Researcher: The target is a heavy-metal-associated domain-containing protein from Capnocytophaga leadbetteri, possibly just one domain of it. The binder is a nanobody, and both chains are numbered sequentially.

Target: MKTRILLWVVLSFLGLATVNAQQAPNKSKKVTFAVGGNCEQCKARIEKAAYKVKGVKSANWDIKSGNMTLIFDERKCSEADVQKAIAKVGHDAGKERADDEVYNKLHQCCLYERLP

Starting binder: EVQLVESGGGLVQAGGSLRLFCAASGFTFDYRRMAWLRQAPGKRREWVADIKSAGYTNYADSVKDRFTISRDNAKNTVSLQMNSLKPEDTAIYFCARVYNIYTPSELTLDAAVVYWGQGTQVTVSS

Folding the sequences together gives this model.
Amino acid sequence: MKTRILLWVVLSFLGLATVNAQQAPNKSKKVTFAVGGNCEQCKARIEKAAYKVKGVKSANWDIKSGNMTLIFDERKCSEADVQKAIAKVGHDAGKERADDEVYNKLHQCCLYERLP
Amino acid sequence: EVQLVESGGGLVQAGGSLRLFCAASGFTFDYRRMAWLRQAPGKRREWVADIKSAGYTNYADSVKDRFTISRDNAKNTVSLQMNSLKPEDTAIYFCARVYNIYTPSELTLDAAVVYWGQGTQVTVSS
Repeated sequence: MKTRILLWVVLSFLGLATVNAQQAPNKSKKVTFAVGGNCEQCKARIEKAAYKVKGVKSANWDIKSGNMTLIFDERKCSEADVQKAIAKVGHDAGKERADDEVYNKLHQCCLYERLP
Repeated sequence: EVQLVESGGGLVQAGGSLRLFCAASGFTFDYRRMAWLRQAPGKRREWVADIKSAGYTNYADSVKDRFTISRDNAKNTVSLQMNSLKPEDTAIYFCARVYNIYTPSELTLDAAVVYWGQGTQVTVSS
């Protein structure tokens, strides 16, 4: 009687664990995030930085909306990796903030209005 | 001192047109995102339109194809041409300098704004 109760508890525990199974990596993950910038020079710099990250398949920063549409291989990189790469060249990207020194060295037309 | 001074408001009948102007001073205007926001009686402020430094524009769905935002960098002005006006367009209209990275549809408008103008009243009678 005690052994049957323990077996039921174990089976219920295993059943709950299978509900939380991790999904397989997406080879063509699509995400959208905001990137600060003003102009065509910004677009060129932002997209160049994104394409340098191994695993990026497509990067399009739309000047009008300020949104990056990114397609990438989750096995090779993450959204955060791309955001950090963009921030390293002076453009705030998603949750990643560019270093002030890098931002301030941008051409005057590229000095977009940053969040505090 | 930063100043944003709106003008061109007034009373107009439904179907009519108005043009609002915003004179900006005290900052480097050419490279700033500028916006028009409005507040109707008893309502929260809402984003109407914005224009980026190179002339790229965005519009709220409620005003798309009726309103046109433009800028004159030589005169440091932003304007809003408002056509086919409706009674629901009645509001105080504010010129604003706004943060570049903020998307107005996602957050409170106060967090998006660097500087507010004083506002100009637009009243559309039926």

Where is the site?

Modeller: Mostly on target loops, around G37, K64 and E113. The structures and outcomes here all come from computation, not measurement.

Researcher: Could Y56L with T57D cost the binder some of its grip?

Modeller: Yes, the predicted grip loosens sharply. In CDR2, binder Y56 hydrogen-bonds to target E40 and rests against I63 and K64, while binder T57 only grazes K64. The variant cannot be placed reliably. Leucine lacks tyrosine's ring and hydroxyl, which may matter, but either change could be responsible.

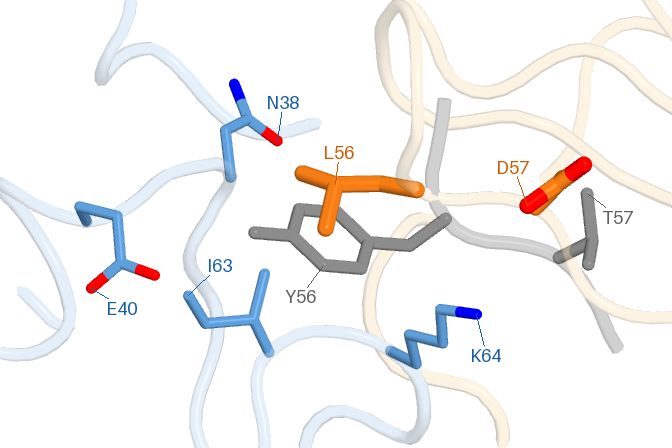
Y56L and T57D near target N38, E40, I63 and K64, with old side chains gray, new ones orange and target residues blue. In every panel, a dashed line is a polar contact in that particular model; the discussion ignores those that don't recur across predictions.

Researcher: Classify T28P with T103D: enhancing, neutral or detrimental?

Modeller: Detrimental, by prediction. Binder T28 in CDR1 skims target Q108, while proline there, and either residue at CDR3 position 103, makes no lasting contact. Binder I101 loses its packing on target L115, so the harm may be indirect.

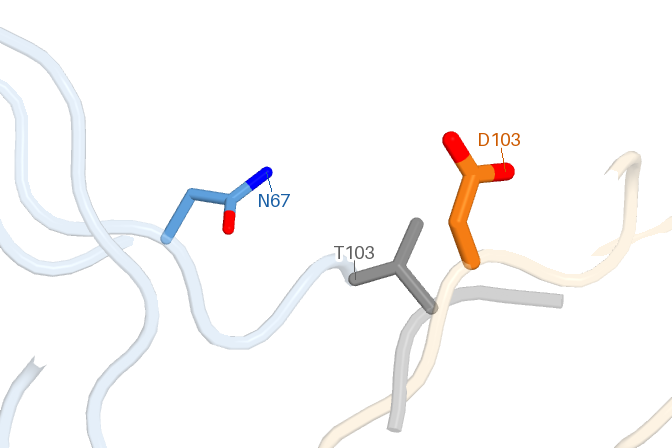
T103D beside target N67.

Researcher: Give me a call on Y99R: keep, cut or indifferent?

Modeller: Cut; predicted binding worsens. The CDR3 tyrosine lies along target E113 through P116. Arginine keeps most of that and hydrogen-bonds to the R114 backbone, but binder N100 stops packing against target E113. A ring may support this loop better than a flexible chain.

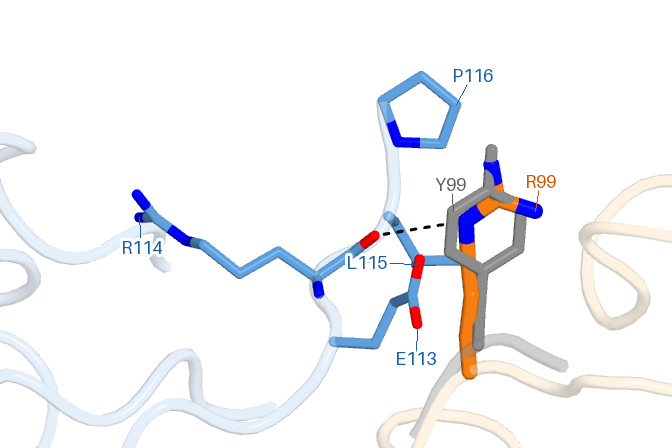
Y99R against target E113, R114, L115 and P116.

Researcher: I'm thinking about Y31N. Worth it?

Modeller: Probably, yes. A gain in binding is predicted. In CDR1, tyrosine leans on target Q108 and C109, whereas asparagine hydrogen-bonds to the Q108 backbone. A small amide may suit that spot better. Y31N enters the parent sequence, on which the next step builds.

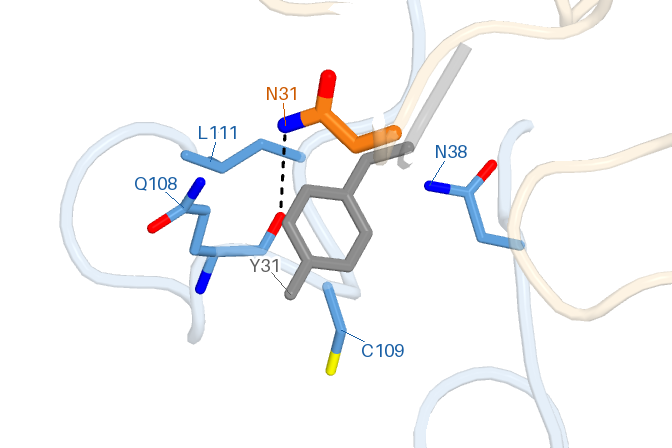
Y31N near target Q108 and C109.

Researcher: Sort K52D with N100S: stronger binder, weaker binder or no change?

Modeller: A much weaker binder is predicted. Binder K52 in CDR2 hydrogen-bonds to the target backbone at G37 and I63, and binder N100 in CDR3 bonds to target G37, N38 and E113. No dependable bound arrangement emerges afterward. Aspartate cannot donate lysine's bonds and serine has less reach than asparagine, so both are plausible causes.

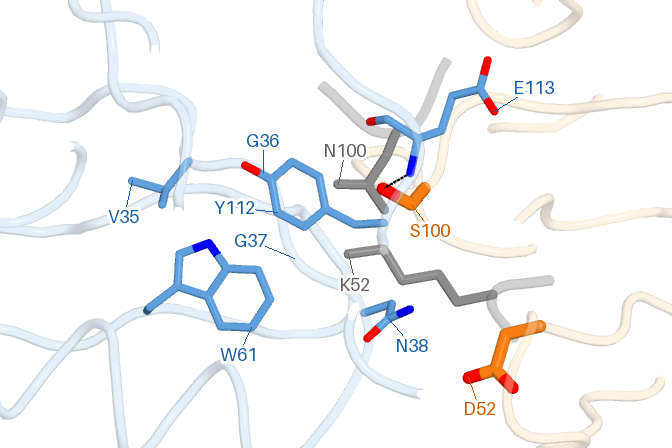
K52D and N100S near target G37, N38 and E113.

Researcher: Is binding lower or higher after A54L with Y99W?

Modeller: Far lower, as modelled. Leucine in CDR2 presses on target N38, which alanine only brushes, and tryptophan gives up tyrosine's contact with target R114. Binder N31, R32 and Y56 lose hydrogen bonds, suggesting that added bulk at either position shifts the interface.

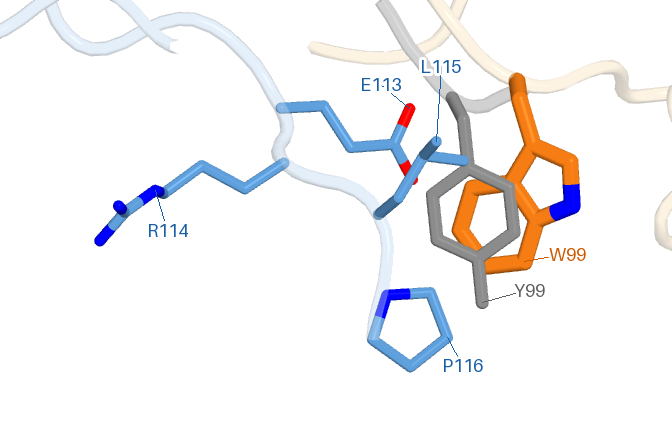
Y99W against target E113 through P116.

Researcher: Could A54L with V114N loosen the grip?

Modeller: Yes, the modelled grip loosens greatly. Leucine now meets target C39, and CDR3 position 114 trades packing on target E113 for a hydrogen bond. Binder N100 loses some packing, and Y56 again loses its bond to target E40. That repetition casts suspicion on A54L without isolating it.

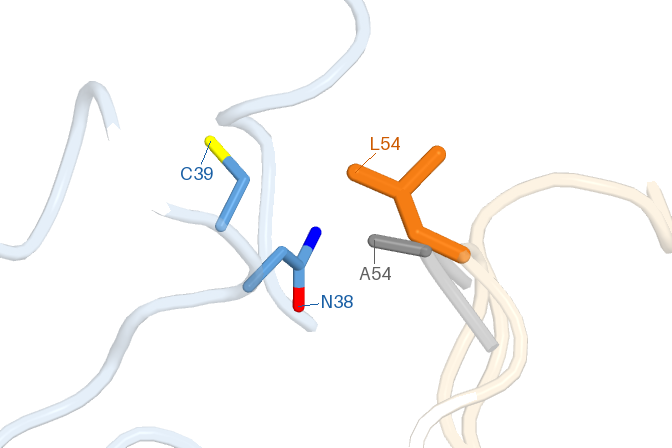
A54L beside target N38 and C39.

Researcher: Is N100Y with T103M enhancing, neutral or detrimental?

Modeller: Strongly detrimental to predicted affinity. Tyrosine preserves the packing and the backbone pairing with target E113, but drops asparagine's hydrogen bonds to target G37 and N38. Methionine loses threonine's faint touch on target A34. The missing amide is the likelier cause, though the changes come together.

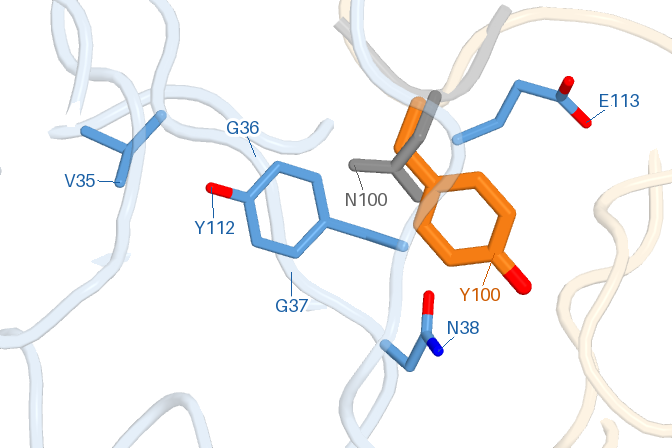
N100Y among target G37, N38, Y112 and E113.

Researcher: Your call on R32A: keep, cut or indifferent?

Modeller: Cut; computed binding worsens severely. This CDR1 arginine forms a salt bridge with target E113 and a hydrogen bond to the L111 backbone. Alanine does neither, and a new bond from binder S53 to target N38 does not compensate. Positive charge beside that glutamate appears important.

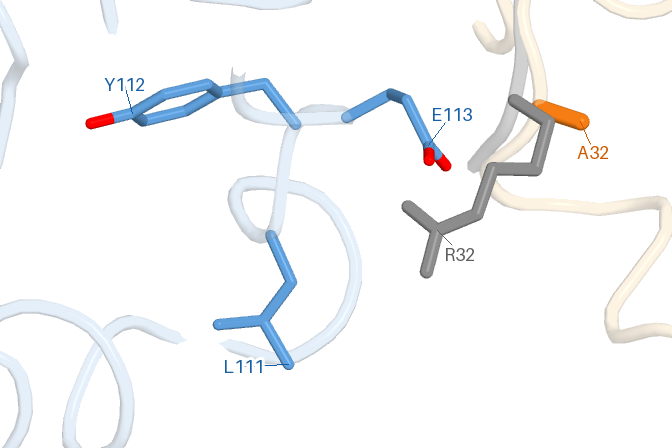
R32A near target L111, Y112 and E113.

Researcher: What about Y102F with V113I? Worth it?

Modeller: Probably, yes. Binding is expected to rise. In CDR3, tyrosine just reaches target S65, whereas phenylalanine settles against target L115, a sensible hydrophobic pairing, and binder P104 gains contact with S65. Binder position 113 has no stable contact either way. Binder N31 and R32 lose their bonds to the target backbone, and N100 some packing, so those seem dispensable here. Both changes join the parent sequence, with the credit unresolved.

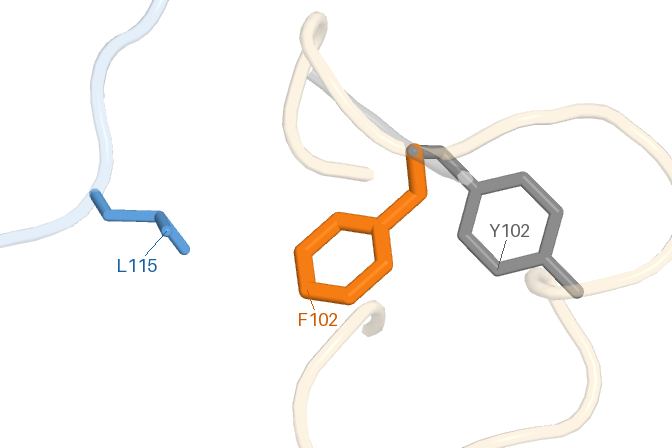
Y102F beside target L115.

Researcher: Which bin for Y56A with N100W: stronger, weaker or no change?

Modeller: Far weaker, by prediction, and the variant has no trustworthy placement. Alanine removes the side chain that engages target E40, I63 and K64, while tryptophan replaces a compact amide against target G36 and G37. Lost bonds and crowding could both contribute.

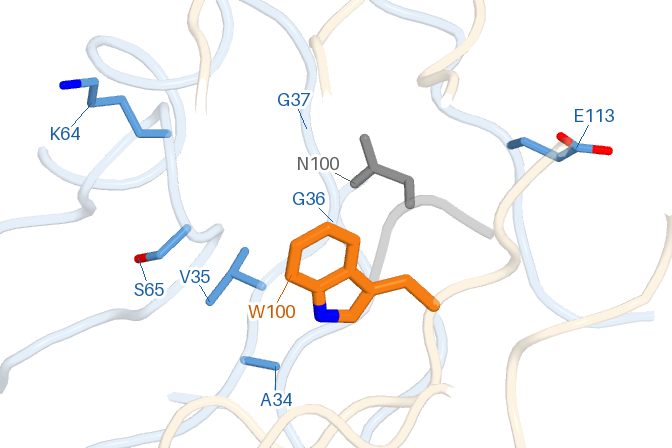
N100W laid onto the earlier design's pose, near target G36, G37 and E113.

Researcher: Is binding lower or higher after T103Y with L109G?

Modeller: Higher, as computed. Threonine at CDR3 position 103 hardly meets target S65 and N67. Tyrosine lies against target strand residues A34 and N67, hydrogen-bonding to N67 and the A34 backbone, so its longer reach seems useful. Binder position 109 holds no consistent contact before or after. The parent sequence takes both.

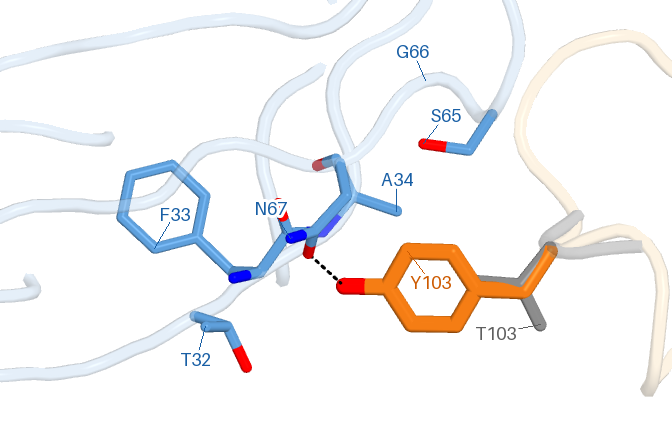
T103Y near target A34, S65 and N67.

Researcher: Could R97H cost some grip?

Modeller: Yes, a great deal of predicted grip. The CDR3 arginine's salt bridge to target E113 becomes a hydrogen bond, and binder N100 loses its backbone pairing with that glutamate. Histidine is shorter and mostly uncharged, which probably makes it a poor anchor.

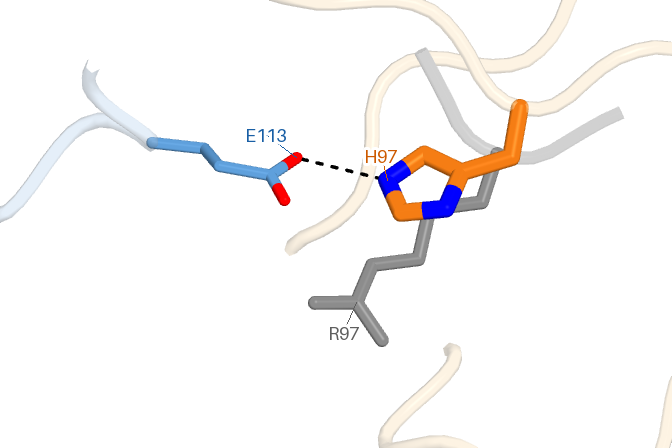
R97H beside target E113.

Researcher: How would you classify S53P: enhancing, neutral or detrimental?

Modeller: Highly detrimental in the prediction. Proline in CDR2 contacts target N38 more fully than serine, and binder R32 and V114 gain contacts too, so the contacts don't explain it. Proline may strain the loop's backbone.

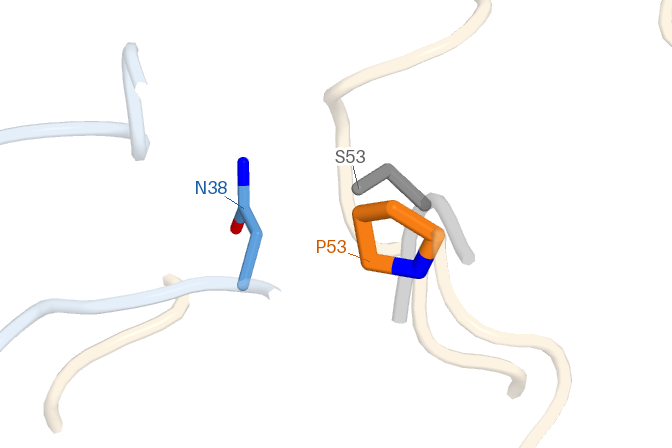
S53P beside target N38.

Researcher: Keep, cut or indifferent on I101Y with V114L?

Modeller: Cut; expected binding falls steeply. Binder I101 in CDR3 sits against target A34, D92 and L115. Tyrosine adds packing and bonds to the target backbone at A34 and G94, while binder position 114 stays marginal against target E113. Contacts increase elsewhere too, leaving the loss unexplained.

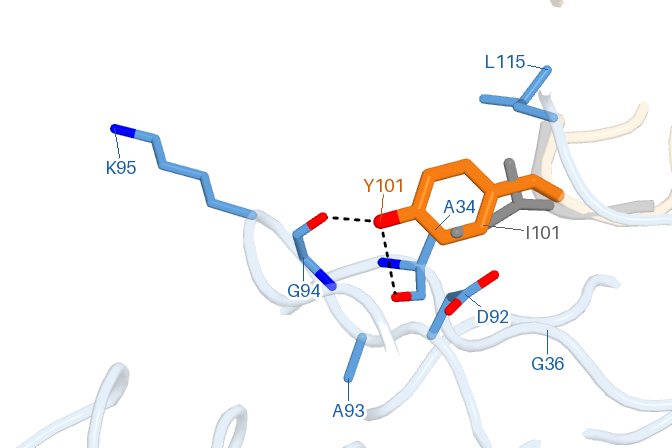
I101Y among target A34, D92, G94 and L115.

Researcher: Is I101F alone worth it?

Modeller: Not for binding; essentially no change is expected. Phenylalanine retains isoleucine's contacts and adds target V35, A93 and G94. A ring apparently fits, so the previous step's loss may stem from the hydroxyl or from V114L. The parent sequence keeps isoleucine.

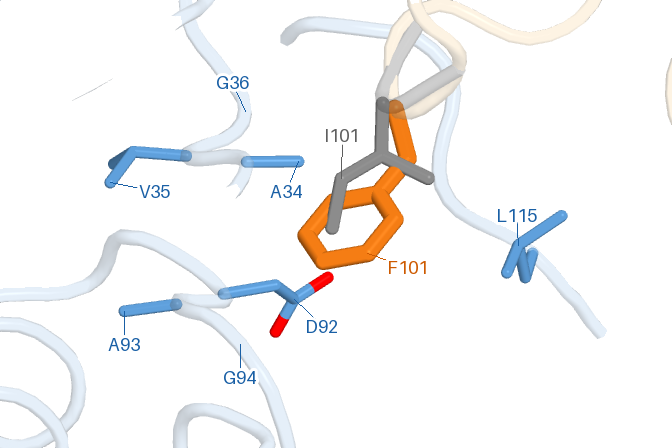
I101F among target A34, V35, D92, A93, G94 and L115.

Researcher: Sort Y103T: stronger binder, weaker binder or no change?

Modeller: Weaker, as modelled. Restoring threonine replaces the bonds and packing at target A34 and N67 with glancing touches. Since binder G109 remains, this isolates a benefit of Y103, which stays.

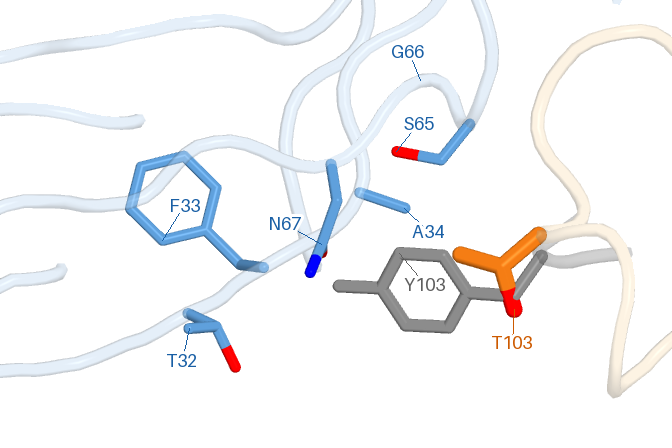
Y103T near target A34, S65 and N67.

Researcher: Which design is best overall?

Modeller: The one carrying Y31N, Y102F, T103Y, L109G and V113I. It is predicted to bind far better than the start, with a confidently modelled interface.

Final binder: EVQLVESGGGLVQAGGSLRLFCAASGFTFDNRRMAWLRQAPGKRREWVADIKSAGYTNYADSVKDRFTISRDNAKNTVSLQMNSLKPEDTAIYFCARVYNIFYPSELTGDAAIVYWGQGTQVTVSS

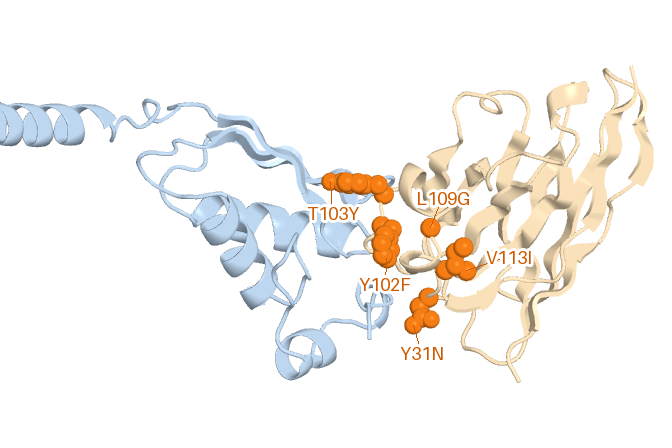
The final complex, with the target pale blue, the binder pale orange and side chains differing from the start as orange spheres.

Researcher: So what does this target want from a binder?

Modeller: The predictions favor arginines at binder positions 32 and 97, both salt-bridged to target E113. They also favor retaining binder K52, Y56 and N100 as hydrogen-bond partners for target G37, N38, E40 and I63, though that evidence comes from paired changes.

In CDR3, they favor Y99 along the target's terminal loop, a hydrophobic isoleucine or phenylalanine at 101, and Y103 reaching the target strands, with F102 a plausible help. In CDR1, asparagine is preferred to tyrosine at 31.

They argue against proline at binder position 53, arginine at 99 and, less certainly, extra bulk at 54 or 100. Added contacts alone do not reliably improve predicted binding.